User: What chemical problem does this site on FliT, a flagellar protein from Burkholderiaceae, pose for a minibinder?

Model: Its largely helical surface mixes alanines, leucines and aromatic rings with charged side chains, so a binder must cover greasy patches without stranding charges. All structures and binding changes discussed here are computed, not measured.

User: The target is: MNSRELAASLLTLSLSIERAALEADWLEAARLGEERSPLLMLLTADADDETRDIARRIQAINESVLTMAAIGKDELQTEYRVAMSRTNATKEYHRIAML

The starting binder, our first template, is: MIEEKLREYKEKVREKLRKQFEKGNISPEEYEMLEDFLDFYEEEILDNDDEDPEEKEAKLLRLRQKVAAYMFLGAFDSDELDEILDEEEEEEER

Predicted starting complex, target first:
Amino acid sequence: MNSRELAASLLTLSLSIERAALEADWLEAARLGEERSPLLMLLTADADDETRDIARRIQAINESVLTMAAIGKDELQTEYRVAMSRTNATKEYHRIAML
Amino acid sequence: MIEEKLREYKEKVREKLRKQFEKGNISPEEYEMLEDFLDFYEEEILDNDDEDPEEKEAKLLRLRQKVAAYMFLGAFDSDELDEILDEEEEEEER
């Protein structure tokens, strides 16, 4: 696979990851990310200008996806803190009972 | 149906959570929090007799999706391009 074919494949995978993230299908996004990772490792610093342009697009997609995931993380942490303040005694009893 | 899809999604999230913890991508504190979230609050939502079953299922799906998003952040490979793009950024500044 030459460098431009590799970059095109990476772009296609990255767009699919962004699509999955937009649909809140984070397990699919993660599966696609695991598929993408080994291909990312094949990119070299000697890439031509067209490949670097595609890499820049992939970087923008990465930033978009990470931002969406961070929103979900922040919401989960907030919900957890609120829930813990209300149910702390019940959670502690439940944890102890499981020991 | 929807109940089967939610059960399948929960099992997928739990399996992924375990794998991320084994890889060291999630701290022991984060692992405990996410496990508590999946076990304890799902049970609280399900035990609430005042809500419609459809609303409960929607809440469970959204909660599981947020757990999956949390794990995604720890695992997503986004740094491989920095070396290539840093060279390009240097040229642009010149």

What does Y41M/R64K/E80K/E92K do?

Model: Swapped residues are always the binder's, and their partners the target's. Y41 touches A83 and E80 touches L40, while R64 and E92 have no steady partner. This mutant is expected to be a stronger binder and becomes the template. K64 reaches L27, and K80 hydrogen-bonds to the L43 backbone. These gains may outweigh placing K92 near positive R56.

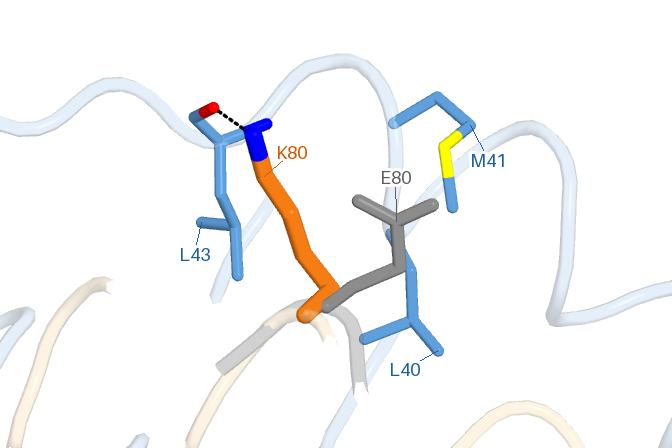
E80K beside target L40, M41 and L43, with the old side chain gray, the new one orange and target residues blue. In every panel, a dashed line is a polar contact in that particular model; only those that persist from model to model count as bonds in the text.

User: And F72W/I84L?

Model: F72 nestles among W26, A29, A30 and V65, and I84 meets L43 and T44. Predicted affinity is much lower. W72 reaches I17 and L84 shifts toward R52, but binder F76 loses I17 and binder D77 loses two hydrogen bonds. The larger ring may disturb that neighboring loop.

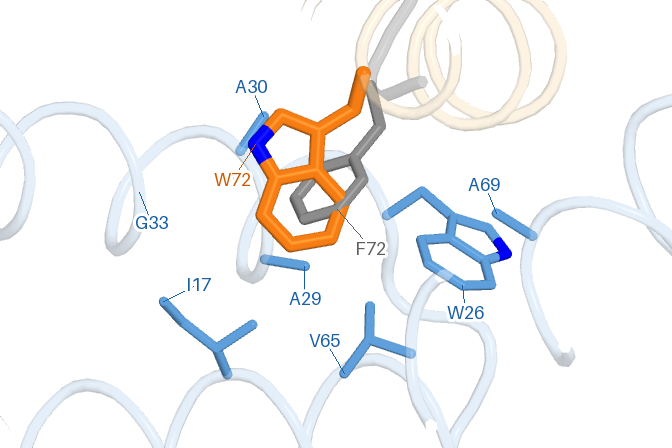
F72W among target I17, W26, A30 and V65.

User: What about K64L/F72M/L73Y/F76M?

Model: K64 touches L27, F72 sits by W26, L73 covers L66, A69, A70 and K73, and F76 spans I17, R36, N62 and L66. The predicted effect is strongly negative. L64 loses its partner and Y73 misses both alanines. The methionines still make contact, but may fill the space less well than rings.

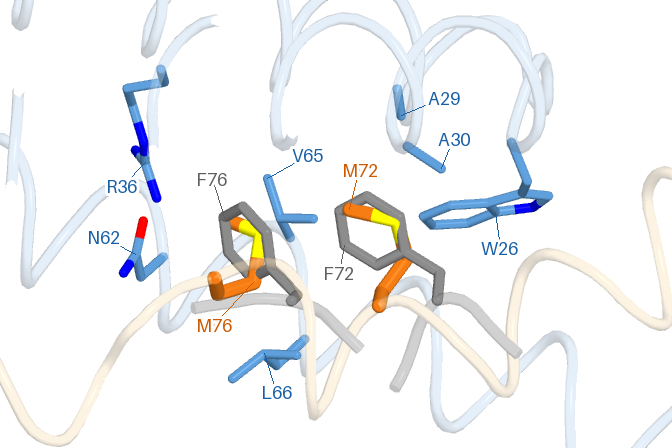
F72M and F76M near target W26, A30, N62 and L66.

User: How does K66I/A69V/Y70F/E87F fare?

Model: K66 pairs with E79, binder A69 touches W26, Y70 hydrogen-bonds to Q77, and E87 grazes A45. The mutant is expected to be a much weaker binder. The salt bridge and hydrogen bond disappear, and F87 finds no partner. Added grease probably cannot replace those polar links.

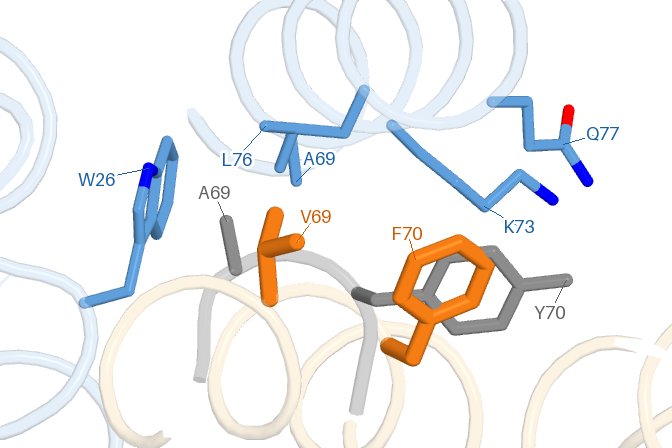
Y70F and A69V with target W26, K73 and Q77.

User: And Y70F/F72W?

Model: Y70 lies along K73, L76 and Q77, and F72 sits by W26. This pair is expected to reduce affinity sharply. F70 keeps only K73, while W72 gains I17 but loses W26. Both the missing hydroxyl and the shifted ring may contribute.

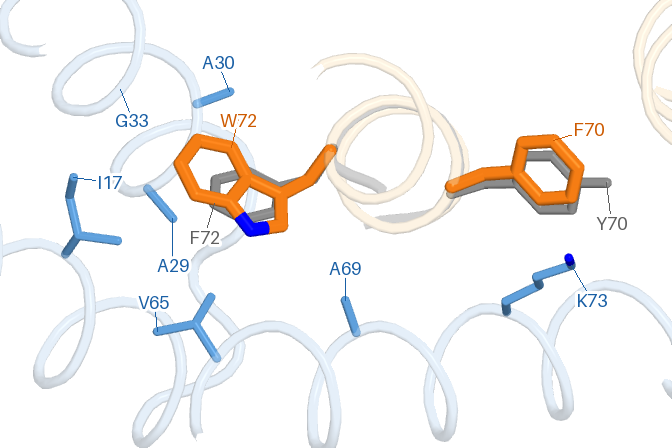
F72W and Y70F near target I17, A30 and K73.

User: What happens with M41W/L73V/I84L?

Model: M41 grazes E79, L73 covers the patch around L66, and I84 meets L43 and T44. Predicted affinity is higher, making this the template. W41 hydrogen-bonds to E79, V73 keeps L66 and A69, and L84 makes a backbone hydrogen bond to R52. Tryptophan's ring NH plausibly suits the carboxylate, though no swap is isolated.

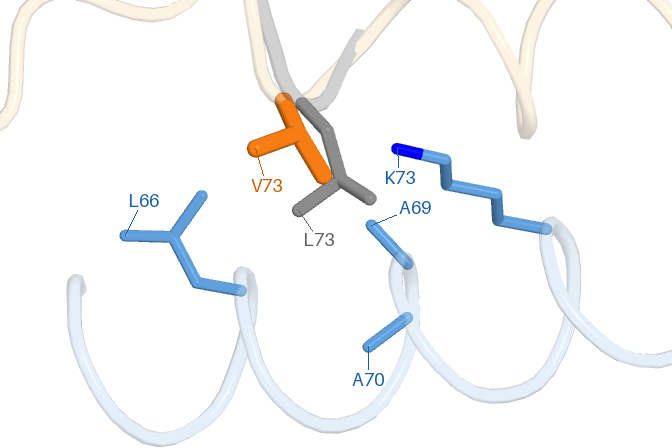
L73V against target L66, A69, A70 and K73.

User: What about F72W/K80A?

Model: F72 now also touches target A69, and K80 rests on L40 and M41. The predicted effect is strongly negative. A80 keeps only L40, W72 takes I17 from binder F76, and binder W41 loses its hydrogen bond. Those losses may outweigh the ring's added reach.

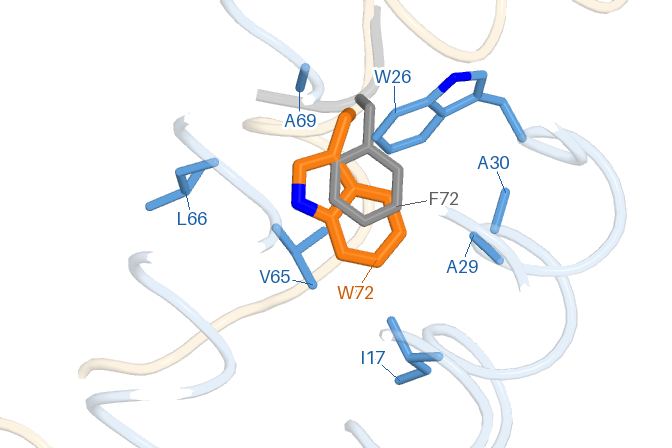
F72W amid target I17, W26, V65 and A69.

User: And I26V/F72W?

Model: I26 is a loop residue without a steady partner, and F72 occupies the W26 pocket. Predicted affinity is far lower. V26 stays unengaged, and W72 adds I17 and G33. Binder F76 loses I17 and V65, and the W41 hydrogen bond goes again, suggesting that the ring unsettles other contacts.

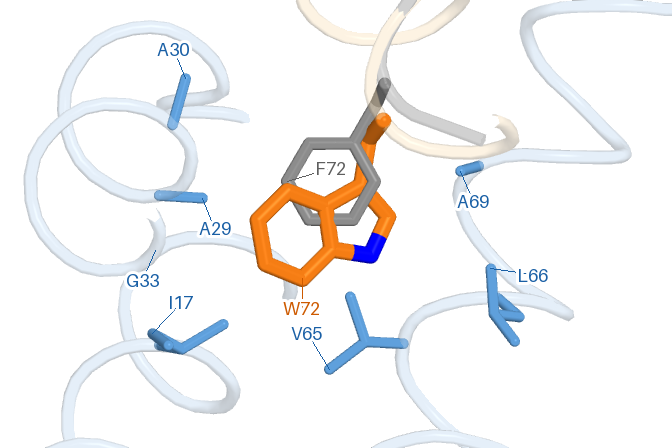
F72W beside target I17, A30, G33 and V65.

User: How about D36E/A68L/F76I/K80I?

Model: D36 hydrogen-bonds to Y80, A68 abuts W26 and L27, F76 spans I17 to L66, and K80 touches L40 and M41. A much weaker binder is expected. No reliable pose emerges, so contacts cannot explain the result.

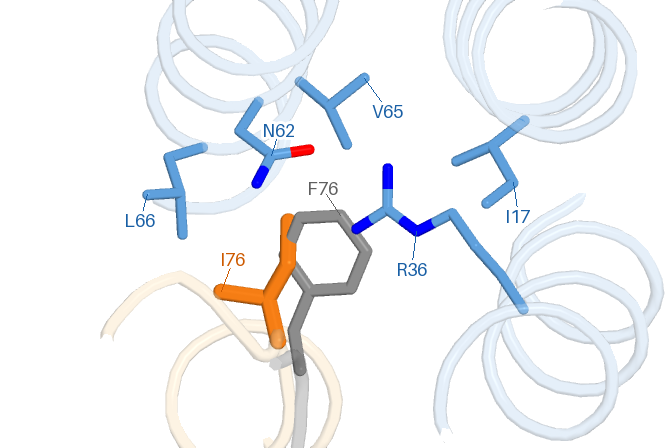
F76I with target I17, R36, N62 and L66.

User: What does L34I/F40M/F72W do?

Model: L34 touches L76, F40 has no steady partner, and F72 sits by W26. These swaps are expected to reduce affinity. I34 keeps L76, M40 reaches Y80 and A83, and W72 gains I17 and L66. Binder F76 and V73 both lose contacts, so the gains may just redistribute packing.

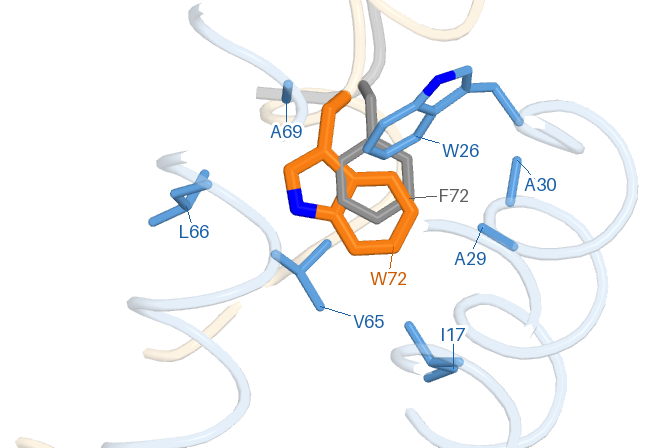
F72W among target I17, W26, V65 and L66.

User: And F37D/E87I?

Model: F37 covers L76, E79 and Y80, while E87 grazes A45. Predicted affinity is much lower. I87 changes little, but D37 only brushes L76. Replacing a ring with an acid near E79 probably costs packing and adds repulsion.

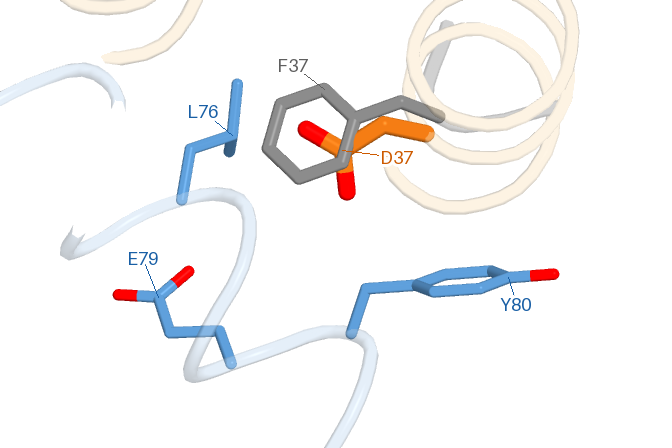
F37D facing target L76, E79 and Y80.

User: What about D36E/F72Q?

Model: D36 bonds to Y80, and F72 fills the W26 pocket. The predicted effect is strongly negative. E36 keeps the bond, but Q72 retains only W26 and A30. A polar amide likely suits this greasy hollow poorly.

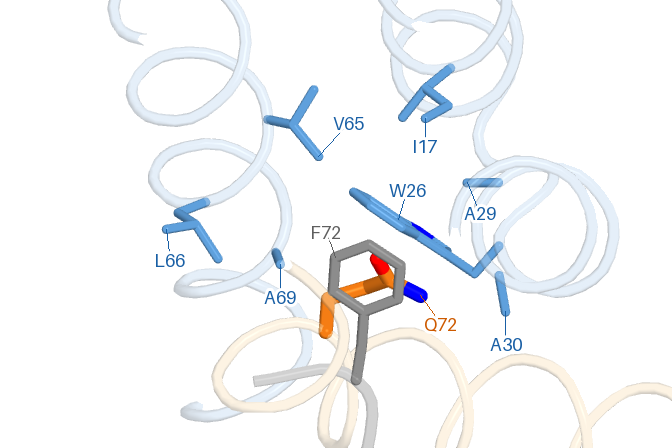
F72Q near target W26, A29, A30 and V65.

User: How does E30S/E88D fare?

Model: E30 forms a salt bridge with K73, and E88 with R52 and R56. The mutant is expected to be a far weaker binder. Neither replacement holds a partner. Aspartate keeps the charge, so reach appears to matter too.

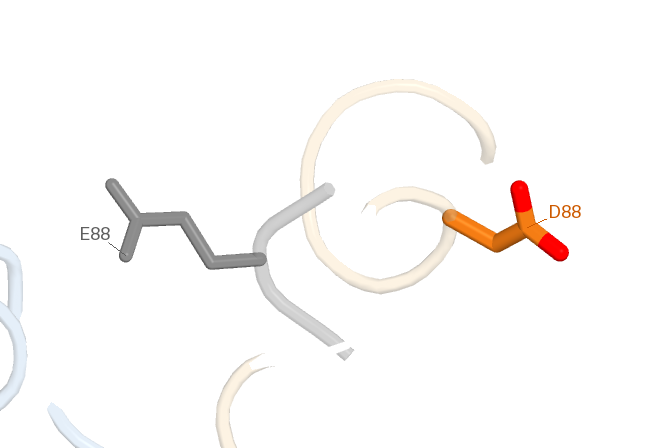
E88D, with the old binder overlaid on the new pose and no target residue near enough to draw.

User: And V67P/A69T/F72M/D82T?

Model: V67 grazes L76, binder A69 and F72 touch W26, and D82 hydrogen-bonds to Q59. This set is expected to reduce affinity greatly. T82 keeps its bond and T69 bonds to the target backbone, but M72 loses V65 and A69. Proline may also distort the binder's third helix.

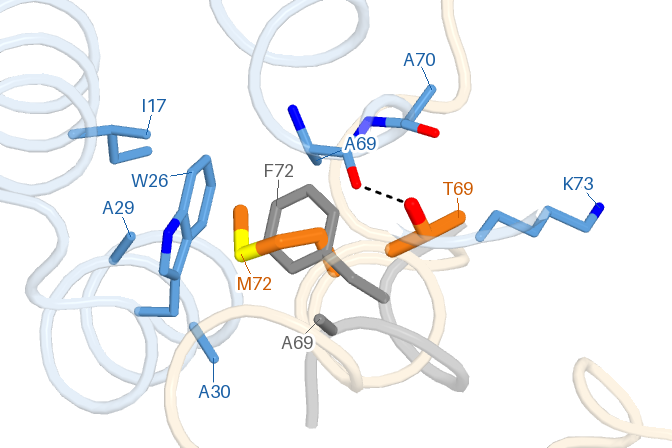
F72M and A69T near target W26, A30, A69 and A70.

User: What happens with F72W/G74A?

Model: F72 sits by W26, and G74 has no steady partner. The pair is expected to enhance affinity and becomes the template. W72 adds I17, again at binder F76's expense, while the W41 hydrogen bond survives and A74 touches nothing steadily. Contacts hardly explain the contrast with earlier W72 mutants. Alanine may steady the helix enough to accommodate tryptophan, but G74A is not tested alone.

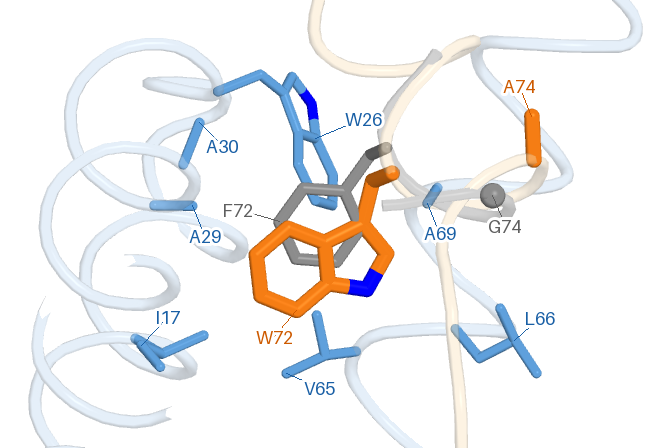
F72W with target I17, W26 and V65, shown together with G74A.

User: How about F40L/Q65E/F76K/L85Q?

Model: F40 now covers Y80, A83 and M84, and Q65 hydrogen-bonds to D25. F76 touches N62 and L66, and L85 meets A55, R56 and Q59. Predicted affinity is lower. E65 puts an acid beside D25, L40 keeps only Y80, and K76 and Q85 largely disengage. Repulsion and lost packing probably combine.

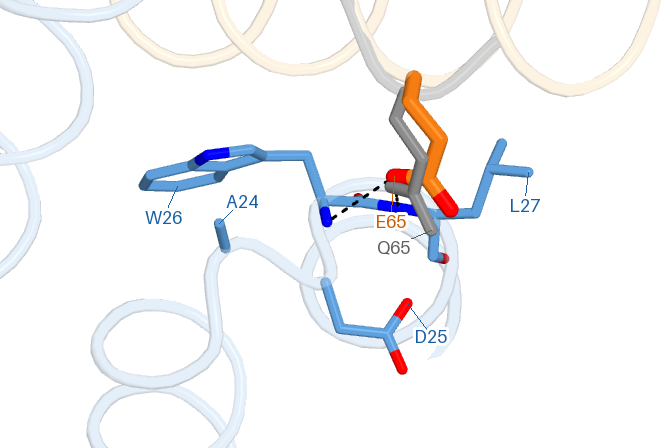
Q65E beside target D25, W26 and L27.

User: And Y70F/D82N?

Model: Y70 lies along K73, L76 and Q77, and D82 bonds to Q59. A weaker binder is expected. N82 keeps the bond, but F70 holds only K73, suggesting that the hydroxyl helps seat the ring.

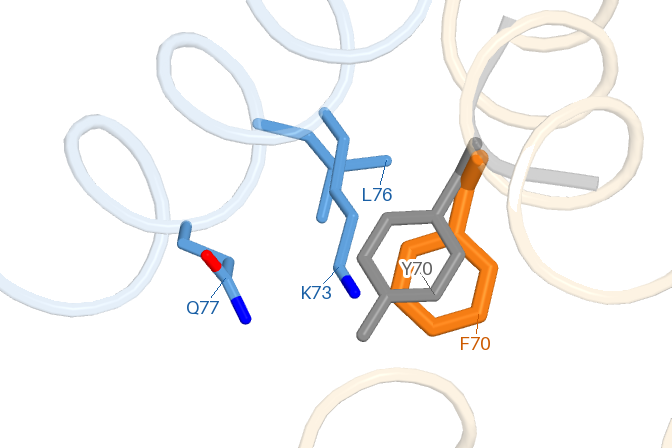
Y70F alongside target K73, L76 and Q77.

User: What does F37I/F40L/F76M do?

Model: F37 and F40 cover the stretch from L76 to M84, and F76 touches N62 and L66. The predicted effect is strongly negative. M76 keeps both partners, but I37 loses E79 and L40 loses Y80. Broad rings probably cover this helix better than branched chains.

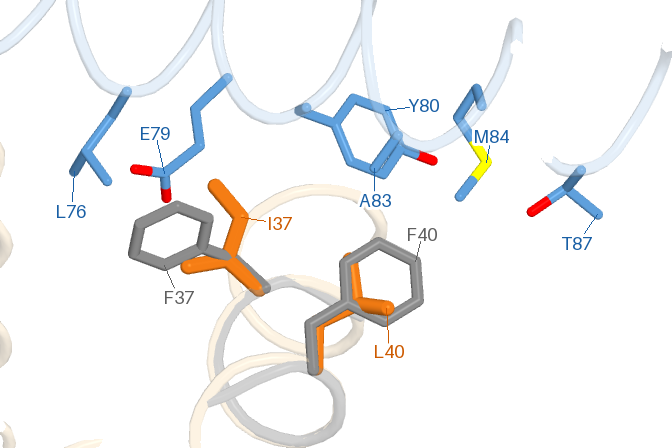
F37I and F40L facing target E79, Y80, A83 and M84.

User: And L34A/F40K/A68L/E87L?

Model: L34 touches L76, F40 covers Y80, A83 and M84, A68 abuts W26 and L27, and E87 grazes A45. Predicted affinity is far lower, and no dependable pose forms. Both mutants without a pose carry A68L, hinting at crowding, although other swaps accompany it.

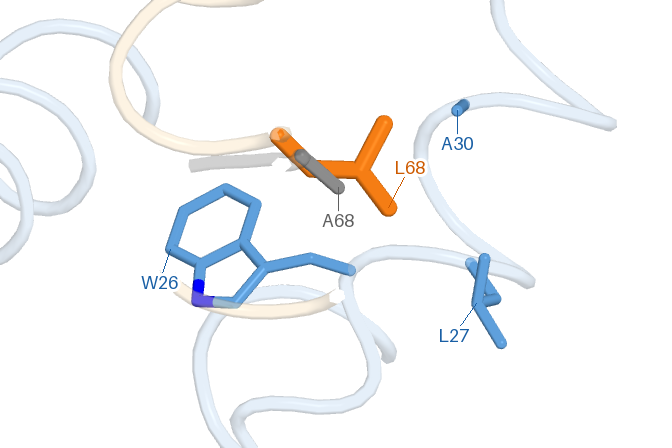
A68L next to target W26, L27 and A30.

User: Which design is best overall?

Model: The template carrying Y41W/R64K/F72W/L73V/G74A/E80K/I84L/E92K is expected to bind much more strongly than the start, and its interface is confidently predicted.

Its sequence is: MIEEKLREYKEKVREKLRKQFEKGNISPEEYEMLEDFLDFWEEEILDNDDEDPEEKEAKLLRLKQKVAAYMWVAAFDSDKLDELLDEEEEEKER

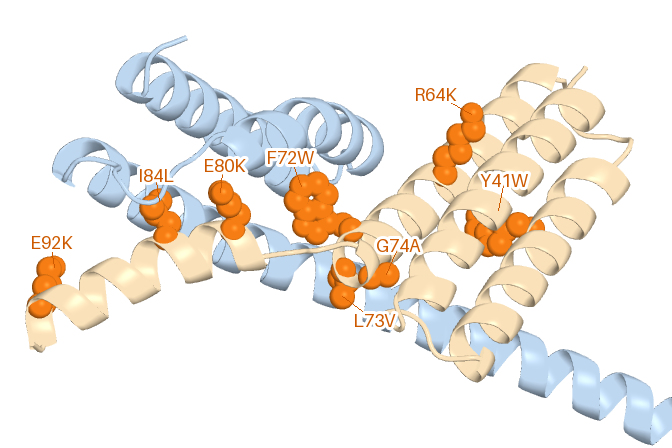
The final complex, with the target pale blue, the binder pale orange and side chains changed from the start as orange spheres.

User: So what does this target want from a binder?

Model: The predictions favor an aromatic ring at binder position 72, in the target's W26 pocket: phenylalanine, or tryptophan when paired with A74. They also favor binder F37, F40, Y70 and F76 on the target's long helix, a compact A68, and nonpolar V73, L84 and L85.

Around that core, the favored polar links run from binder E30 to target K73, W41 and K66 to E79, Q65 to D25, K80 to the L43 backbone, and E88 to R56.

The predictions argue against trading those rings for flexible or polar chains, removing the Y70 hydroxyl, shortening the glutamates, or placing acids beside target D25 and E79. Because the swaps come in groups, each single preference remains an inference.